# Reshaping a minibinder against a CheX-like protein

A phenylalanine juts from a helix of the target, offering its aromatic ring to an approaching partner. The target is a chemotaxis phosphatase CheX-like domain-containing protein from Helicobacter, and the partner is a 64-residue minibinder with three helices.

Target sequence: MEVIKESFFEVIKDSISVKPEESIIPLKKGYLTSIEMIGRETNVLLVFNKPFLKTMCLNFLGDENPSDDALEDMARELANLTVGHAKVIAQERKINFNISTPEFLGIRVIKDYDQGIHFRLKGSGHCSIFLRSSK

Starting binder: MSLREAYRELRRAVRRAERTGSERDIEAYVRALRAYRARLREKGIYPDIGYYEEEIAKLRRARQ

The predicted pose of the binder on its target:
Amino acid sequence: MEVIKESFFEVIKDSISVKPEESIIPLKKGYLTSIEMIGRETNVLLVFNKPFLKTMCLNFLGDENPSDDALEDMARELANLTVGHAKVIAQERKINFNISTPEFLGIRVIKDYDQGIHFRLKGSGHCSIFLRSSK
Amino acid sequence: MSLREAYRELRRAVRRAERTGSERDIEAYVRALRAYRARLREKGIYPDIGYYEEEIAKLRRARQ
């Protein structure tokens, strides 16, 4: 979880110039993208609410009124950036894993997970990243 | 070119390639991807390339 947290902060702060804050409130319903950590038997589940994705689309694309397809694309891109970059950070610490491509699963409710970390933006944007065993 | 501009151009190139299916537009997407990855590298961000390679493969399969 630690490398994923570090990667997420770097991706949002450095790439999009938006400061997320860590939150204690989980976002269990939202736009869900999944990436498997191959060799670690773990799924990384990234949940974003719509205001989060709209803020990202505004800052990344300049798109003030993103379509549903654009929101889905942003969810997959953020997942790929976050987990892909986390893989690089982990390798520097002698932890190796491969990842699947991101799969957008729709607007879903997360019921089971082993760990979670939660973020918010100024305004109403929320995100959660969960780890769930694939066994 | 900024990271924001590179990503914007990348998404435009994908949409065009999806609409036309032409190899020329797919190659433009590949070039836009290269530029986007370069901007990310300048910021020390290294996404997995498999995602983008699968998108390209899907576009080429759709041509047939």

Every structure and outcome here is computed rather than measured, with each swap judged by how a prediction rates the interface. Each variant is made from, and compared with, the best design so far, called the template.

## R8M/G44T/E54Q

Binder R8, on helix 1, rests against target L61 and hydrogen-bonds to its backbone, while loop residue G44 and helix 3's E54 graze target H85 and T101. What happens under R8M/G44T/E54Q?

The variant ranks lower and cannot be placed reliably on the target. Methionine cannot supply arginine's hydrogen bond, and threonine may strain the loop, but the three effects cannot be separated.

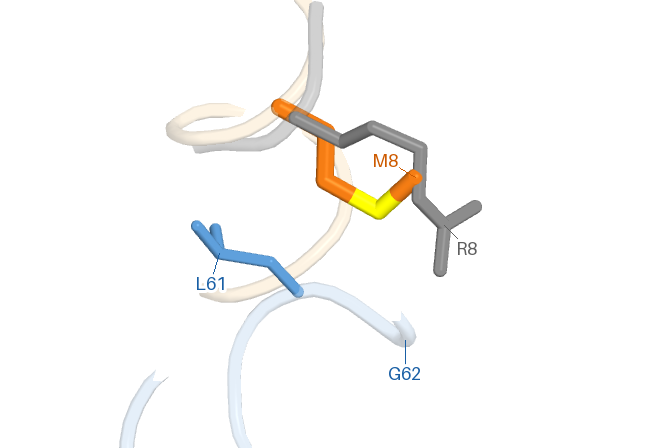
R8M beside target L61 and G62, with the old side chain gray, the new one orange and target residues blue. Each close-up shows one of several predicted models, with close polar atoms joined by dashes; only those that persist from model to model count as bonds in the text.

## L3A/Y36L/D48F

Binder L3 touches target S15 and F60, helix 2's Y36 hydrogen-bonds to target E77, and loop residue D48 forms a salt bridge with target K87. How does L3A/Y36L/D48F fare?

It underperforms in silico, leaving the docking uncertain. Shrinking a nonpolar side chain while removing two polar partners plausibly costs too much at once.

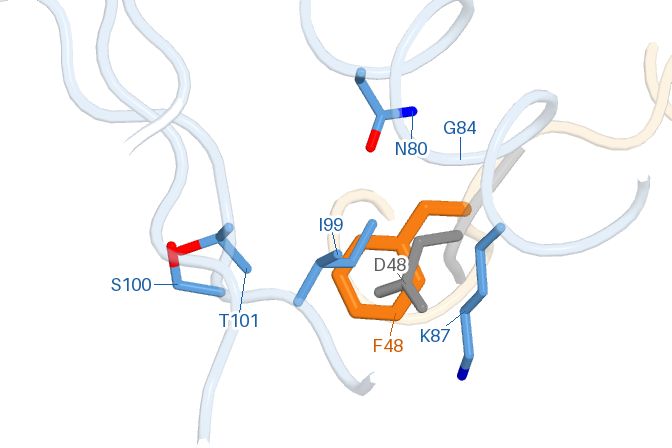
D48F near target N80, K87 and I99.

## D48I

Besides pairing with target K87, binder D48 leans on target I99 and bonds through its backbone to target N80. What does D48I do alone?

The ranking holds about level, and the template stays. Isoleucine keeps the backbone bond and nestles among target I35, N80, I99, T101 and P102, so broader packing may offset the lost salt bridge.

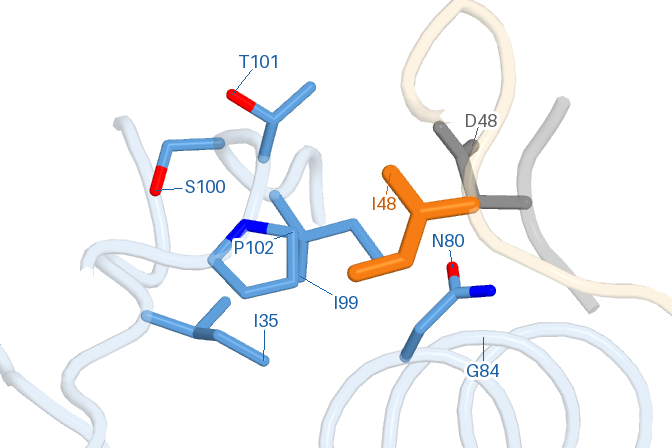
D48I among target I35, N80, I99, T101 and P102.

## D48N

Suppose binder D48, the partner of target K87, keeps its shape but loses its charge. Where does D48N land?

It outperforms the template in silico and is carried forward. The salt bridge goes, the contacts with target N80 and I99 remain, and a hydrogen bond forms to the backbone of target S100. Unlike aspartate, an amide can donate hydrogen bonds, which may suit this exposed backbone.

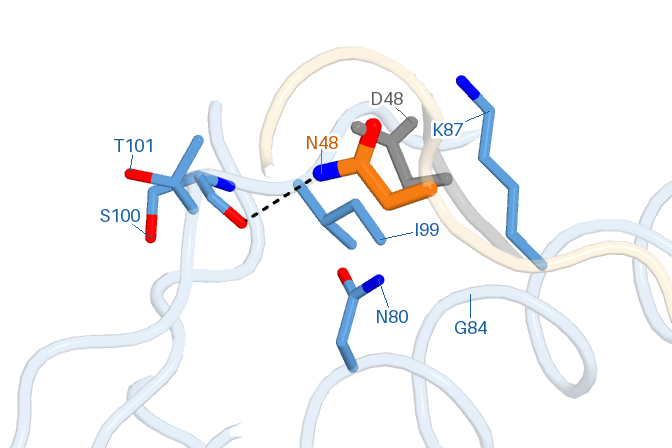
D48N with target N80, K87, I99 and S100.

## Y46P

Binder loop residue Y46 lies against target V88 and shares a backbone hydrogen bond with target H85. What follows from Y46P?

This variant ranks far lower, with no dependable arrangement of the complex. Proline lacks a backbone NH and restricts the chain's angles, so it may disrupt the loop's approach to the target helix.

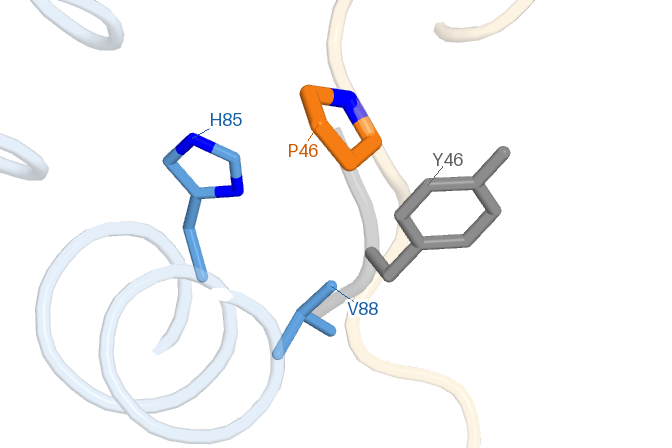
Y46P beside target H85 and V88.

## N48Q

Binder N48 touches target N80, I99 and the S100 backbone. What if N48Q lengthens its side chain by one carbon?

The longer amide ranks lower. It keeps those contacts and reaches target T101, but binder Y46 loses its backbone bond to target H85. Accommodating the extra length perhaps shifts the loop.

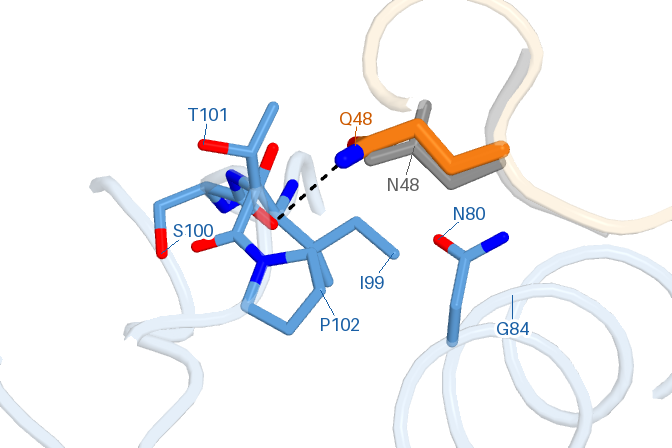
N48Q near target N80, I99, S100 and T101.

## N48A

And if N48A trims the binder side chain that reaches target S100 down to a methyl group?

Alanine underperforms in silico. It still touches target I99, but the position's hydrogen bonds to target N80 and S100 vanish, as does binder Y52's bond to N80. Asparagine may therefore help organize its neighbors.

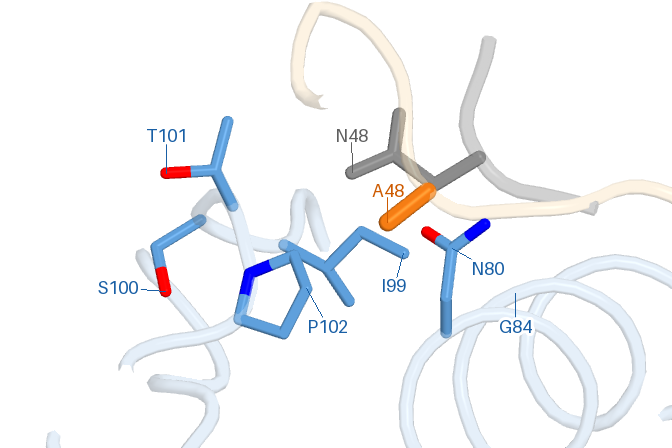
N48A with target N80, I99 and S100.

## Y52F

On helix 3, binder Y52 hydrogen-bonds to target E77 and N80. How does the design respond when Y52F removes only the hydroxyl?

It ranks lower, and the binder's placement becomes doubtful. Since the ring remains, the hydroxyl's polar bonds are the likely missing ingredient.

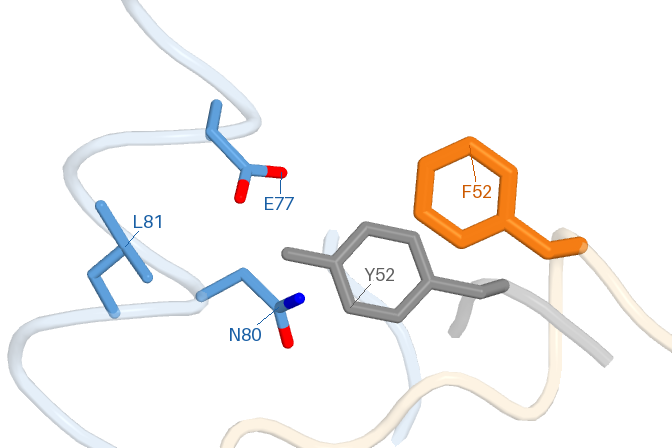
Y52F beside target E77, N80 and L81.

## E54D

Binder E54 just brushes target T101. Does shortening it with E54D move the ranking?

The variant roughly ties with the template and is not kept. Aspartate brushes the same residue, consistent with a peripheral position. Binder Y51 loses a hydrogen bond to target R76 at no evident cost.

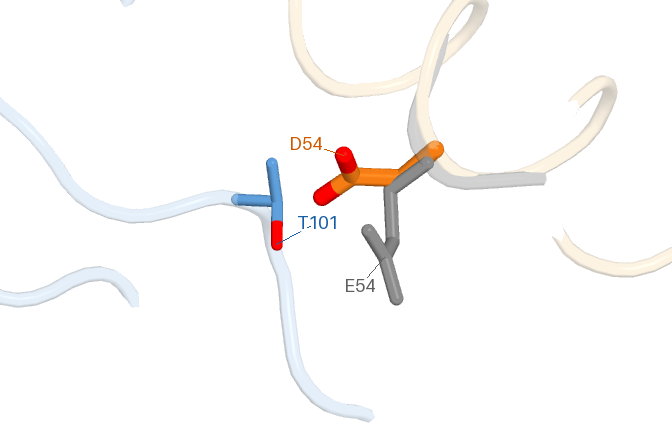
E54D next to target T101.

## I45H

In the binder loop, I45 sits against target V11 and H85. What comes of introducing a polar ring with I45H?

The rank is essentially unchanged, so isoleucine stays. Histidine preserves both contacts and hydrogen-bonds to target D14. Binder G44 gains a bond to target H85, while binder Y46 and N48 lose theirs to target H85 and S100, so gains and losses may cancel.

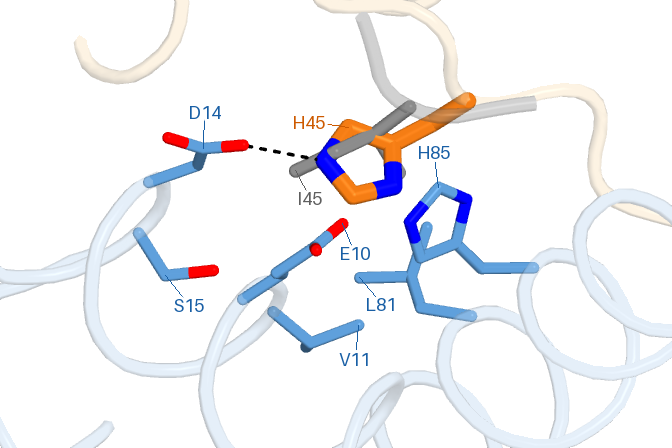
I45H among target V11, D14 and H85.

## L3S/N48Y/E54W

Binder L3 meets target S15 and F60, N48 bonds to the target's S100 backbone, and E54 skims target T101. What does L3S/N48Y/E54W deliver?

The combination underperforms in silico. Tyrosine lies along target I99 to T101 and tryptophan settles on T101, but serine only grazes target D14. The lost helix 1 packing or the missing S100 bond could be responsible, and binder L40 also leaves target L81.

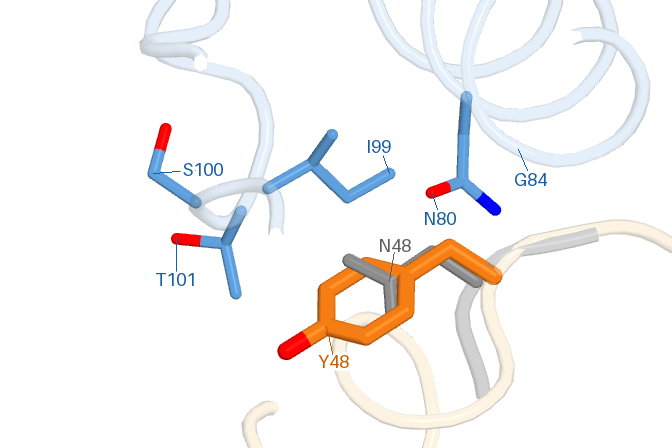
N48Y near target N80, I99, S100 and T101.

## L40Y

Binder L40, on helix 2, makes a nonpolar contact with target L81. How does the bulkier L40Y compare?

It ranks lower, although tyrosine keeps that contact, reaches target F60 and hydrogen-bonds to target S15. Binder L3 and Y51 lose their packing on target S15 and N80, and binder N48 rearranges around N80. The ring may displace its neighbors, but the contacts give no clear explanation.

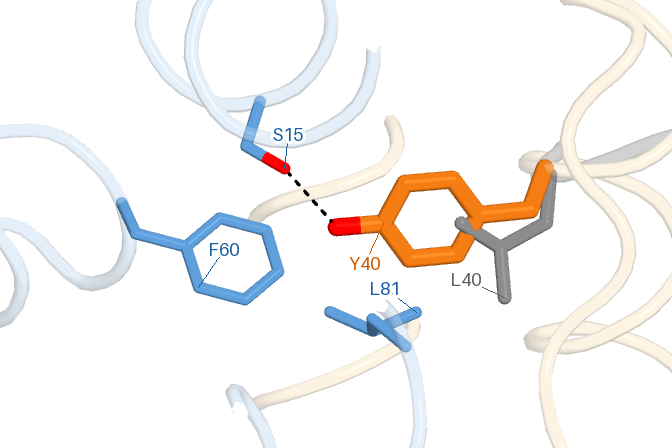
L40Y with target S15, F60 and L81.

## R15V

Binder R15, on helix 1, makes only glancing contact with target D73. What is the effect of removing its charge through R15V?

The two designs rank about alike, and the template stands. Valine finds no lasting partner, suggesting that the arginine contributes little to the interface.

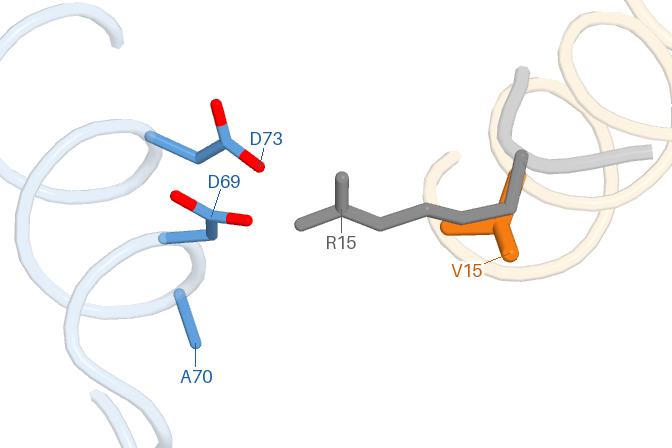
R15V near target D69, A70 and D73.

## R15Y/Y46D/P47A

Binder R15 skirts target D73, Y46 engages target H85 and V88, and loop residue P47 rests on target L81. Where does R15Y/Y46D/P47A leave the design?

It ranks higher and becomes the template. Binder D46 forms a salt bridge with target K87 and a backbone bond with target G84, while binder A47 touches target N80 and Y15 has no stable contact. Binder R4, R8 and G44 gain hydrogen bonds, though some packing goes, including L40's on target L81. Pairing with the lysine is an appealing explanation, but no variant isolates it.

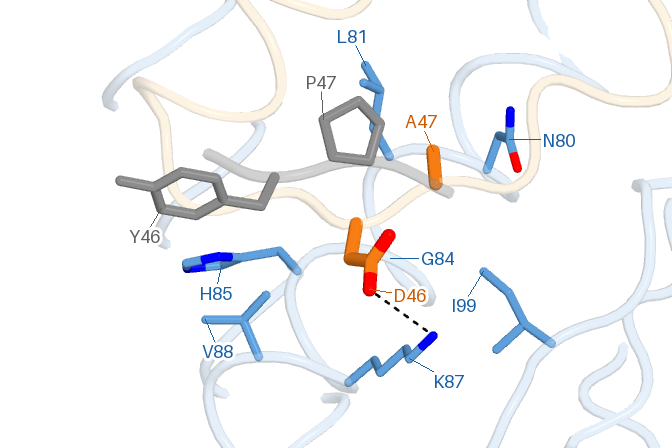
Y46D/P47A among target N80, L81, G84 and K87.

## R37F

On helix 2, binder R37 has no persistent contact with the target. What does R37F change?

The variant outperforms the template in silico by a wide margin and replaces it. Phenylalanine merely grazes target N80, too little to explain the gain directly. However, binder L40 regains target L81, and binder N48 bonds again to the backbone of target S100. The ring may steady helix 2 and the loop from within the binder.

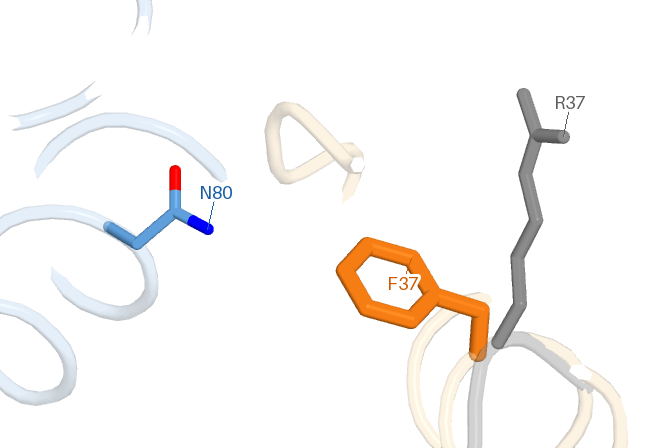
R37F beside target N80.

## R4D/Y36H/N48E

Binder R4 hydrogen-bonds to target S17 and the N59 backbone while lying on target F60. Binder Y36 bonds to target E77, and N48 to the target backbone at I99 and S100. How does R4D/Y36H/N48E rank?

It ranks far lower, and no trustworthy complex emerges. Two hydrogen-bond donors become acids, and histidine may fall short of target E77. Any of these could contribute.

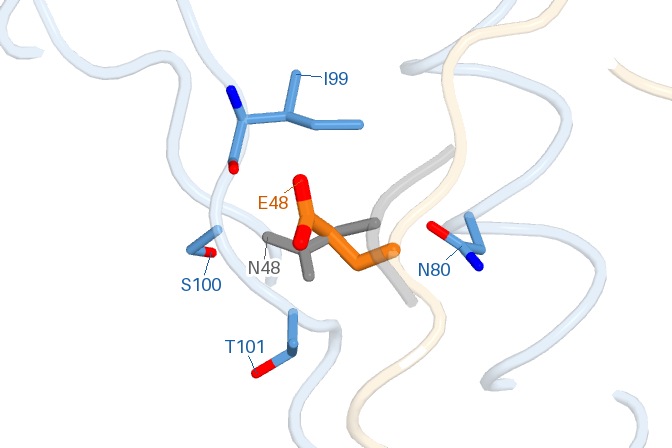
N48E near target N80, I99, S100 and T101.

## R8V/G50S/Y52R

Binder R8 bonds to the backbone of target F60 and L61. On helix 3, G50 lightly touches target T101 and Y52 bonds to target E77. What results from R8V/G50S/Y52R?

The variant underperforms heavily in silico, even though binder R52 forms salt bridges with target D73 and E77. Valine still touches target L61 but loses the backbone bonds, serine remains marginal, and binder Y51 shifts from target R76 to E77 and T101. The new charge pairs apparently fail to compensate, though no single swap can be blamed.

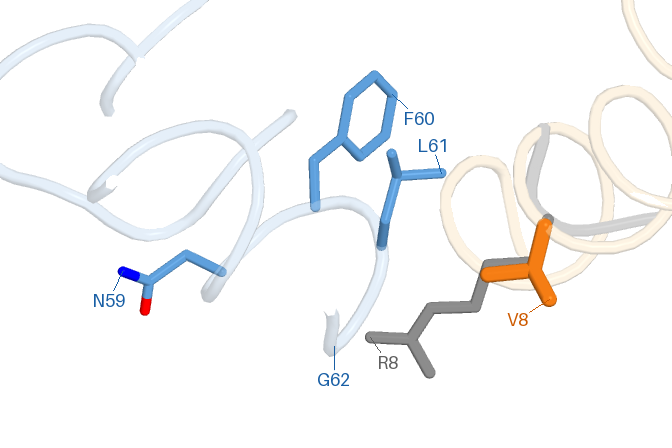
R8V with target N59, F60, L61 and G62.

## What this target wants from a binder

The best design carries R15Y/R37F/Y46D/P47A/D48N. It ranks far higher than the start, and its interface is predicted with confidence.

Final binder: MSLREAYRELRRAVYRAERTGSERDIEAYVRALRAYFARLREKGIDANIGYYEEEIAKLRRARQ

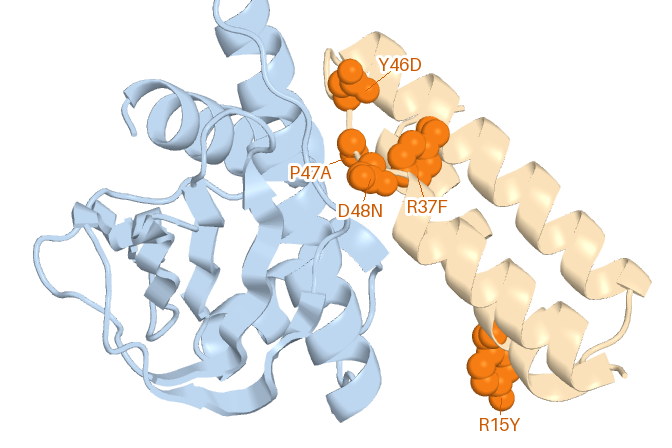
The final complex, with the target pale blue, the binder pale orange and side chains that differ from the start as orange spheres.

On helix 1, the predictions favor a binder that covers target F60 and L61 with nonpolar and aromatic side chains, here L3 and Y7. Around them, binder R4 and R8 donate hydrogen bonds to the target backbone, and R11 pairs with target D73. Tyrosines at binder positions 36 and 52 offer hydroxyls to target E77, with the clearest evidence at 52, while binder Y51 meets target R76.

In the loop, the favored design combines an acid at 46, facing target K87, with alanine at 47 and a short, neutral amide at 48 for the target backbone at I99 and S100. Binder G44 and I45 lie against target H85. On helix 2, the predictions prefer leucine at 40, against target L81, and strongly prefer phenylalanine to arginine at 37, despite its scant direct contact.

They disfavor proline at binder position 46, glutamine or alanine in place of N48, tyrosine at 40 and phenylalanine at 52, as well as the combinations that remove R4 or R8. Binder positions 15, 45 and 54 tolerate the single swaps tried there. Added contacts alone do not earn a higher rank, so judge each swap also by what its neighbors keep or lose.